# Reading an antibody interface on a sulfur carrier protein

A histidine on a short helix is the landmark of this site on the sulfur carrier protein from Tatumella. Beside it lie a loop and a largely hydrophobic patch of strands, and the binder facing them was an antibody Fv. All structures and outcomes here were computed, not measured.

Target: MQIKVNDNVISVESSCPVNRLLHTLSVAVQGTALAVNERIIPASEWAGYRLQENDDVVIFQVIAGG

Starting design: VH: QVQLVQSGAEVKKPGASVKVSCKASGYGVDEHKVNWVRQAPGQGLEWMGWIDAKLGLPNYAQKVQGRVTMTADTSTSTAYMDLRSLRSDDTAVYYCARTLSLGDAHFLDVWGQGTTVTVSS VL: DIVMTQTPLSLSVTPGQPASISCKSSQSVVDDYGNNQLYWYLQKPGQPPQLLIYKASERFSGVPDRFSGSGSGTDFTLKISRVEAEDVGIYYCMQDLEGTITFGQGTKVEIK

The two are predicted to dock like this:
């Protein structure tokens, strides 16, 4: 299936859980936040949250301290 | 064939900034993460962070968080590391290294030649 | 951060003799898929580091079979069955469990 991650279309397995997406992309877990279709998905839900065709995923850092 | 070529040595005063470039050839800089690793004289390797140019997503080591910005320009296939508010203990050789992901392995397979940054009063 | 601790920090080895380097992590480096995200690098004098071993025990392409890695979880070992002059340098273990990398302190190997 295809989804969008930070404005890039990528192919993932059907019903891919969020934690598998992050593993595939080698994204750091600490200090990372994630939204699907403009709704924040808490880290505690990443293993159970199943992505769907054309989901819009935004990955970003939340650690303050510029 | 695959190479990372870094910018030349820099001499800086405390409080200044330095920006080191790392040009990828043989592949596009957005195909793999670019890591920055430094080594102070007589010391070990210290990871500073990486940039994922495809996602526009950096990840910084805690020790340099707030002083470093890592970016990439895909049109020139070049990654950059900008370290600000320099101190004498930032004196080091700075390496760029790409992450190659094969299956479940993520390893630093190609390294730049290193850029010496000297910070002295 | 996962702290990587190498022992010894220095080795002097007679040519042709074995060498063994220990690397211990402050917590498991096994990912959710059962892979040991543990790597070994050699930095020869005046050169950038080069990869030797990935996933604790797999030799990278072109690495001689006198290098072997072993261990799992938190305890890992790099062995060189017969040290040669070209093996001189500083050996680092590295972990990359969750996208944040840490290195051990390094082990300097030299010929006596």
């Amino acid at each position: 299936m295809q989804i969008k991650v930070n404005d890039n279309v990528i192919s993932v397995e059907s019903s891919c859980p969020v934690n598998r997406l992050l593993h595939t992309l080698s994204v750091a877990v600490q200090g990372t936040a994630l939204a699907v279709n403009e709704r924040i998905i808490p880290a505690s839900e990443w293993a159970g949250y199943r992505l769907q065709e054309n989901d819009d995923v935004v990955i970003f850092q939340v650690i303050a301290g510029g | 064939q695959v190479q990372l070529v870094q910018s030349g040595a820099e001499v800086k005063k405390p409080g200044a900034s330095v920006k080191v470039s790392c040009k990828a050839s043989g592949y596009g800089v957005d195909e793999h993460k670019v890591n920055w690793v430094r080594q102070a004289p007589g010391q070990g390797l210290e990871w500073m962070g990486w940039i994922d140019a495809k996602l526009g997503l950096p990840n910084y080591a805690q020790k340099v968080q707030g002083r470093v910005t890592m970016t990439a320009d895909t049109s020139t296939s070049t990654a950059y590391m900008d370290l600000r508010s320099l101190r004498s203990d930032d004196t080091a050789v700075y390496y760029c290294a790409r992450t190659l992901s094969l299956g479940d392995a993520h390893f630093l397979d190609v390294w730049g030649q290193g850029t010496t940054v000297t910070v002295s009063s | 951060d996962i702290v990587m601790t190498q022992t010894p920090l220095s080795l002097s080895v007679t040519p042709g003799q074995p060498a063994s380097i220990s690397c211990k992590s402050s917590q498991s480096v096994v990912d959710d898929y059962g892979n040991n995200q543990l790597y070994w690098y050699l930095q020869k004098p005046g050169q950038p580091p080069q990869l030797l071993i990935y996933k604790a025990s797999e030799r990278f392409s072109g690495v001689p079979d006198r290098f072997s890695g072993s261990g799992s979880g938190t305890d890992f070992t790099l062995k060189i069955s017969r040290v040669e002059a070209e093996d001189v340098g500083i050996y680092y273990c590295m972990q990359d469990l969750e996208g944040t990398i840490t290195f051990g302190q390094g082990t300097k190997v030299e010929i006596k």

HC and LC mark the binder's heavy and light chains, each numbered sequentially. Every candidate was compared with the reference, the best design up to that point.

## 1. HC L57V

Introducing HC L57V brought a large decline in predicted binding. In CDR-H2, HC Leu57 had rested against target Val27, Ile59, Phe60 and Gln61, whereas the valine variant could not be placed reliably. Valine is shorter and branches nearer the backbone, so it probably could not fill this hydrophobic patch.

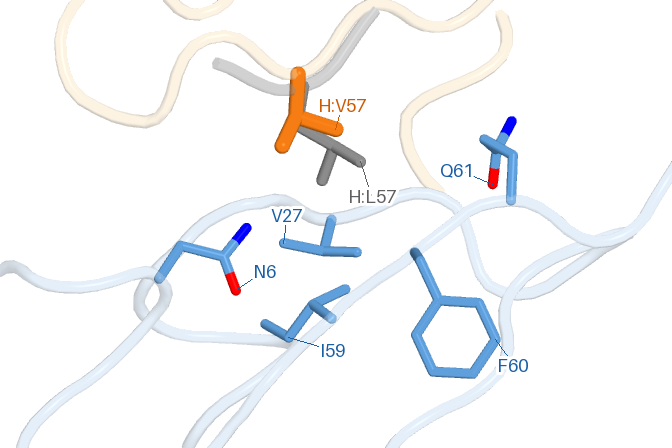
HC L57V laid onto the earlier pose, with the old side chain gray, the new one orange and target Asn6, Val27, Ile59, Phe60 and Gln61 blue. Each close-up shows one of several predicted models, with close polar atoms joined by dashes; some don't hold up in repeat predictions, and the text doesn't count them.

## 2. LC Y33Q

When LC Y33Q was tried, modelled binding held about steady, and the reference stayed. LC Tyr33, in CDR-L1, had lain against Arg20 and His23 on the target helix. Glutamine kept only the Arg20 contact, suggesting that tyrosine offered little net advantage.

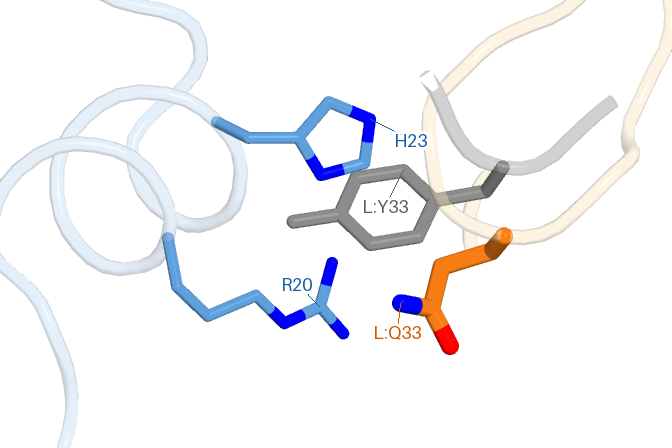
LC Y33Q beside target Arg20 and His23.

## 3. HC L57M

With HC L57M made, predicted recognition of the target deteriorated. Leucine's fit against target Val27, Ile59, Phe60 and Gln61 gave way to an uncertain pose. Methionine is hydrophobic and long enough, so together with valine it suggested that leucine's particular shape mattered.

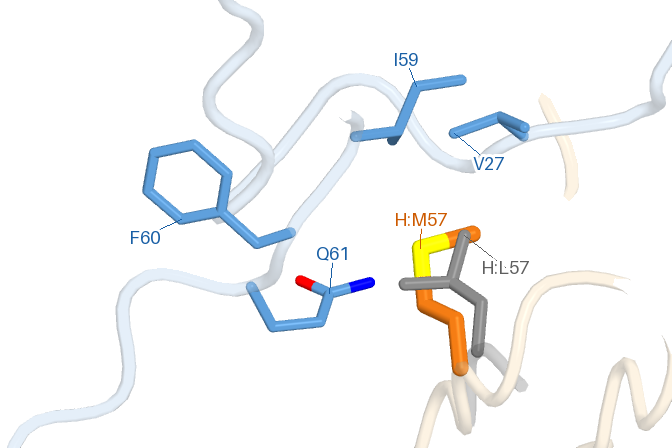
HC L57M with target Val27, Ile59, Phe60 and Gln61.

## 4. HC L55N

The HC L55N variant seemed, in the prediction, to bind far less strongly than the reference. HC Leu55 in CDR-H2 had touched target Val5 and Asn6 while its backbone hydrogen-bonded to Asn6. No dependable pose emerged with asparagine, whose similarly sized but polar side chain probably suited the valine's surface poorly.

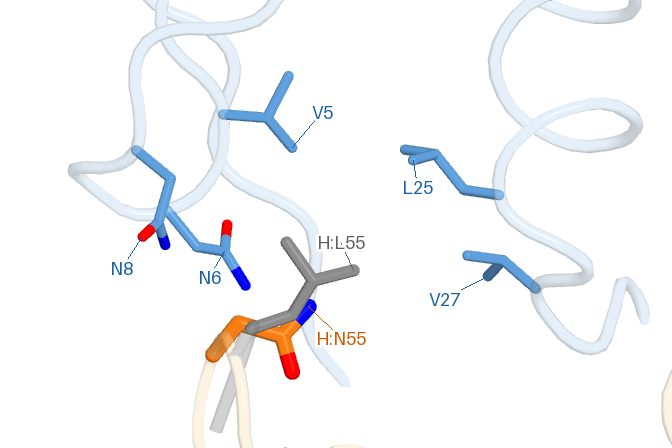
HC L55N laid onto the earlier pose, near target Val5, Asn6, Asn8, Leu25 and Val27.

## 5. LC E98A

Introducing LC E98A gave no real shift in predicted binding, and the change was not kept. LC Glu98 in CDR-L3 had only grazed target Val27, Ala28 and Val29, and alanine still brushed the latter two. The acidic side chain apparently contributed little.

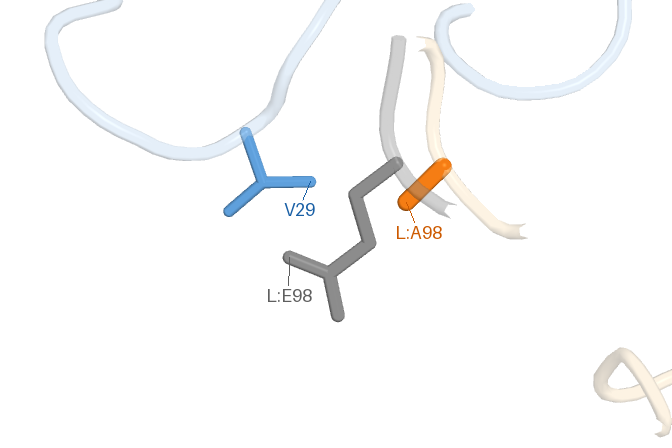
LC E98A next to target Val29.

## 6. LC Y33F

When LC Y33F was tried, modelled binding rose, and this candidate became the reference. Phenylalanine kept the contacts with target Arg20 and His23 and added Asn19. Shedding the hydroxyl may have let the ring settle more closely along the helix.

Elsewhere, HC His106 gained a hydrogen bond to the backbone of target His23, and HC Trp50 met target Ala28. HC Lys33 traded its hydrogen bond with the backbone of target Leu25 for one with Ser26.

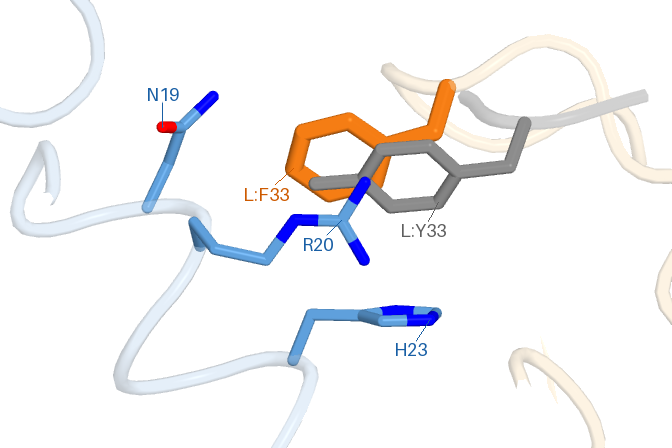
LC Y33F with target Asn19, Arg20 and His23.

## 7. HC W50R

Once HC W50R was made, predicted recognition worsened. HC Trp50 in CDR-H2 had covered target Val27 and Ala28, but arginine found no lasting contact, and HC His106 exchanged packing against target Ser26 for a hydrogen bond. A broad ring probably suited these nonpolar loop residues better than a flexible, charged chain.

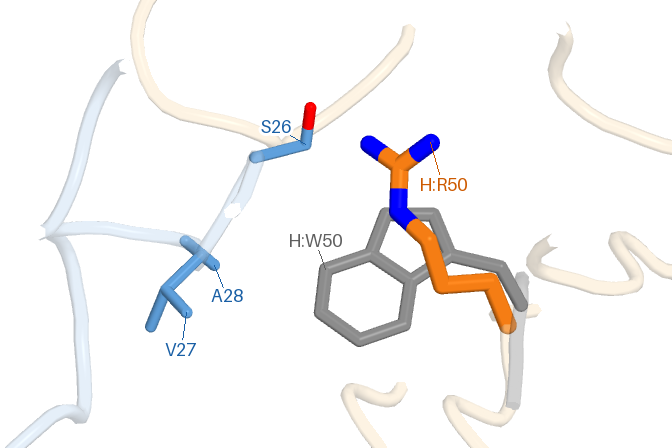
HC W50R near target Ser26, Val27 and Ala28.

## 8. HC H106T

The HC H106T variant appeared, by computation, to bind less strongly than the reference. HC His106 in CDR-H3 had nestled against target His23 and Ser26 and hydrogen-bonded to the His23 backbone. Threonine merely skimmed Ser26: it can form hydrogen bonds too, but likely lacked the reach.

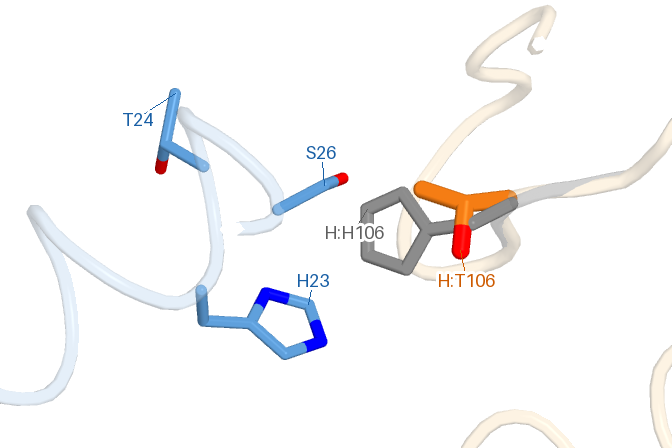
HC H106T with target His23, Thr24 and Ser26.

## 9. LC F33P

Introducing LC F33P produced a steep decline in predicted binding. Of phenylalanine's contacts with target Asn19, Arg20 and His23, proline retained only His23, and HC Lys33 lost its hydrogen bonding to target Ser26. Since glutamine had matched tyrosine, losing the aromatic ring was probably only part of the cost. Proline also gave up Arg20 and may have distorted CDR-L1.

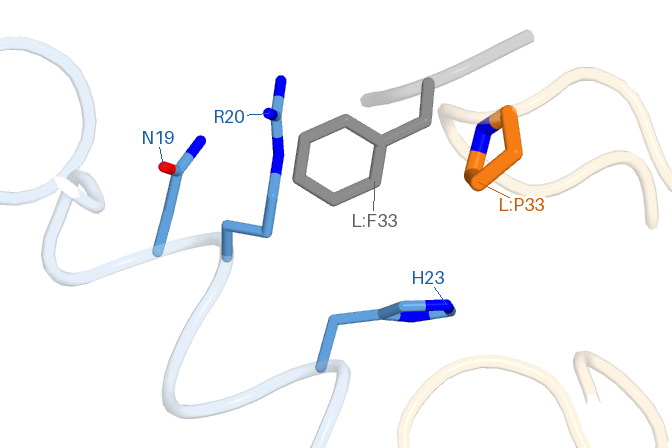
LC F33P beside target Asn19, Arg20 and His23.

## 10. HC L55I

When HC L55I was tried, modelled binding dropped. In this reference, HC Leu55 lay against target Val5 and Leu25. Isoleucine preserved the Val5 contact and the backbone hydrogen bond to target Asn6 but missed Leu25, perhaps because it branches earlier. Packing against target Asn8 and Ala28 was also lost elsewhere, although LC Glu98 gained a backbone bond to Ala28.

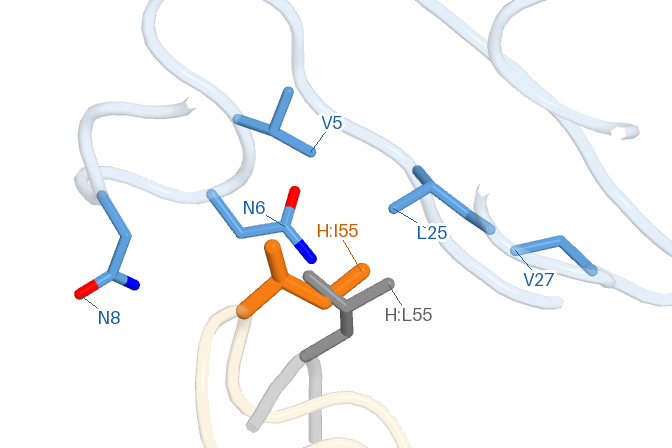
HC L55I among target Val5, Asn6, Asn8, Leu25 and Val27.

## 11. HC L55V

With HC L55V made, predicted recognition deteriorated sharply. Leucine had spanned target Val5 and Leu25, while valine yielded no trustworthy pose. Taken with asparagine and isoleucine, this suggested that the position needed both a nonpolar surface and leucine's outward branching.

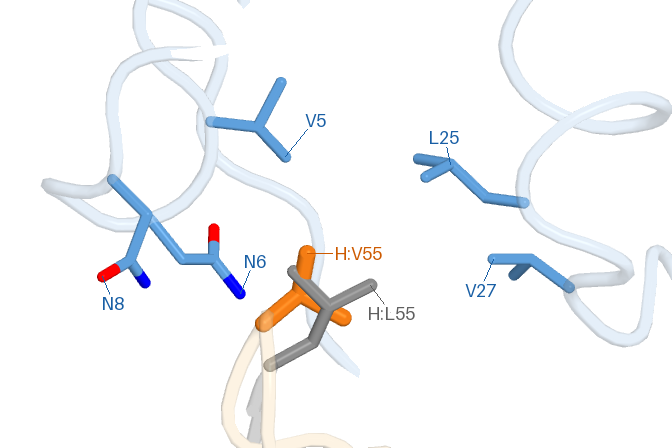
HC L55V among target Val5, Asn6, Asn8, Leu25 and Val27.

## 12. HC P58L

The HC P58L variant seemed, in the prediction, to bind more strongly than the reference and replaced it, carrying LC Y33F along. Proline and leucine both made a backbone hydrogen bond from CDR-H2 to target Gln61. The added contact came next door, where HC Leu57 settled against Gln61 again. Releasing proline's backbone constraint may have helped that neighbour seat itself.

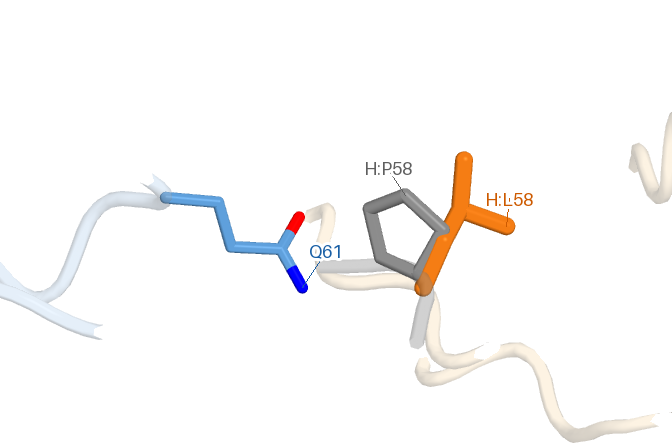
HC P58L next to target Gln61.

## 13. LC Q37F

Introducing LC Q37F led to a decline in predicted binding. LC Gln37 in CDR-L1 had hydrogen-bonded to target His23. Phenylalanine's side chain cannot make that bond and found no stable contact in exchange, so this side of the histidine apparently preferred a polar partner.

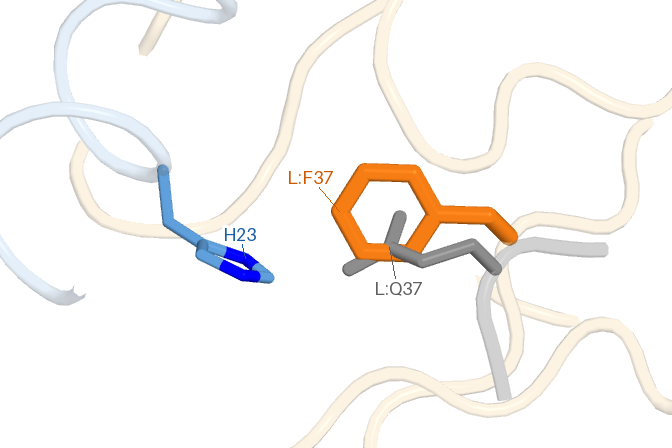
LC Q37F beside target His23.

## 14. HC N59T

When HC N59T was tried, modelled binding stayed about level, and asparagine was retained. Both residues leaned on target Ala28 from CDR-H2, suggesting that either small polar side chain could supply the contact.

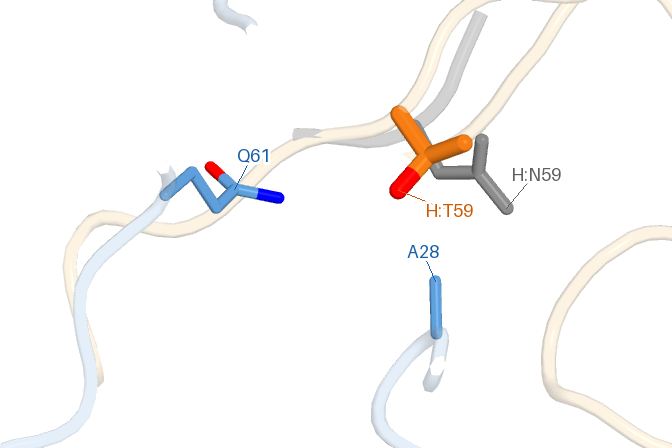
HC N59T with target Ala28 and Gln61.

## 15. LC D96N

Once LC D96N was made, predicted recognition improved, and the change joined the reference. Aspartate and asparagine alike only brushed target Ser26 from CDR-L3. HC Lys33 returned from target Ser26 to the Leu25 backbone, and HC Trp50 left target Ala28, but both shifts had also accompanied declines. The contacts therefore did not explain the gain; removing a poorly paired charge is one possibility.

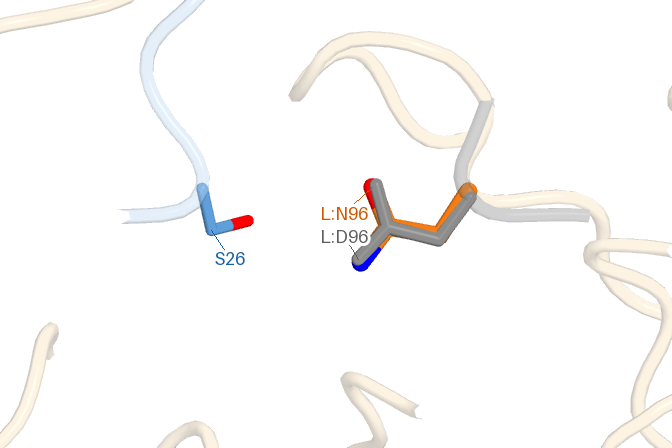
LC D96N near target Ser26.

## 16. LC G99L

The LC G99L variant appeared, by computation, to bind less strongly than the reference. LC Gly99 in CDR-L3 had lightly touched target Ser26, Val27 and Ala28. Leucine pressed against Val27 and Ala28, but HC Asn59 lost its packing with Ala28 and LC Glu98 with target Val29. The added bulk may have displaced its neighbours.

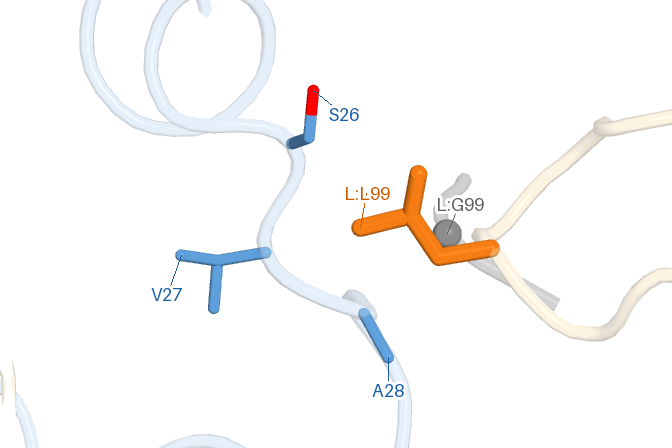
LC G99L with target Ser26, Val27 and Ala28.

## The resulting design

The best design overall combined LC Y33F + HC P58L + LC D96N. Its predicted binding was far better than that of the start, and its interface was modelled with confidence.

Final design: VH: QVQLVQSGAEVKKPGASVKVSCKASGYGVDEHKVNWVRQAPGQGLEWMGWIDAKLGLLNYAQKVQGRVTMTADTSTSTAYMDLRSLRSDDTAVYYCARTLSLGDAHFLDVWGQGTTVTVSS VL: DIVMTQTPLSLSVTPGQPASISCKSSQSVVDDFGNNQLYWYLQKPGQPPQLLIYKASERFSGVPDRFSGSGSGTDFTLKISRVEAEDVGIYYCMQNLEGTITFGQGTKVEIK

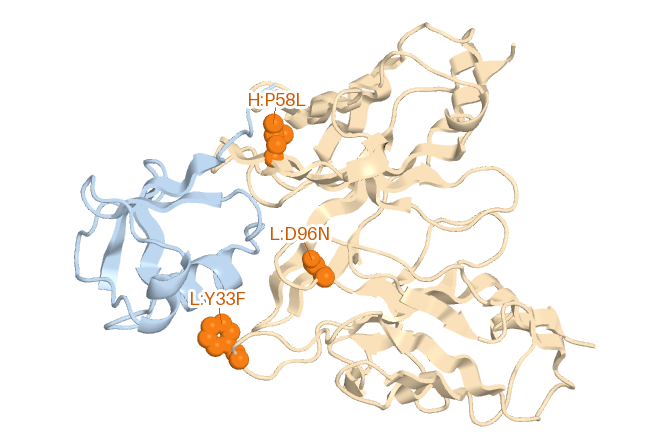
The whole final complex, with the target pale blue, the binder pale orange and the side chains that differ from the start as orange spheres.

## What this target wants

At the strands and adjoining hydrophobic residues, the predictions favor leucine at HC 55 and HC 57, the first meeting target Leu25 and the second Val27, Ile59 and Gln61. Backbone hydrogen bonds from HC Lys54, Leu55 and Leu58 tie this loop to target Asn8, Asn6 and Gln61, with leucine preferred over proline at HC 58.

Around target His23, they favor phenylalanine at LC 33 and hydrogen-bonding partners such as HC His106 and LC Gln37. The final model also paired HC Asp104 with target Arg20 in a salt bridge, and hydrogen-bonded LC Asp31, LC Asp32 and HC Lys33 to target His23, Asn19 and Leu25, respectively, though these positions were never varied.

Along the target loop, they favor tryptophan at HC 50, neutral asparagine at LC 96 and glycine at LC 99, with some latitude at HC 59 and LC 98. They argue against reshaping HC Leu55 or Leu57, shortening HC His106, or placing proline at LC 33, phenylalanine at LC 37, arginine at HC 50 or leucine's bulk at LC 99.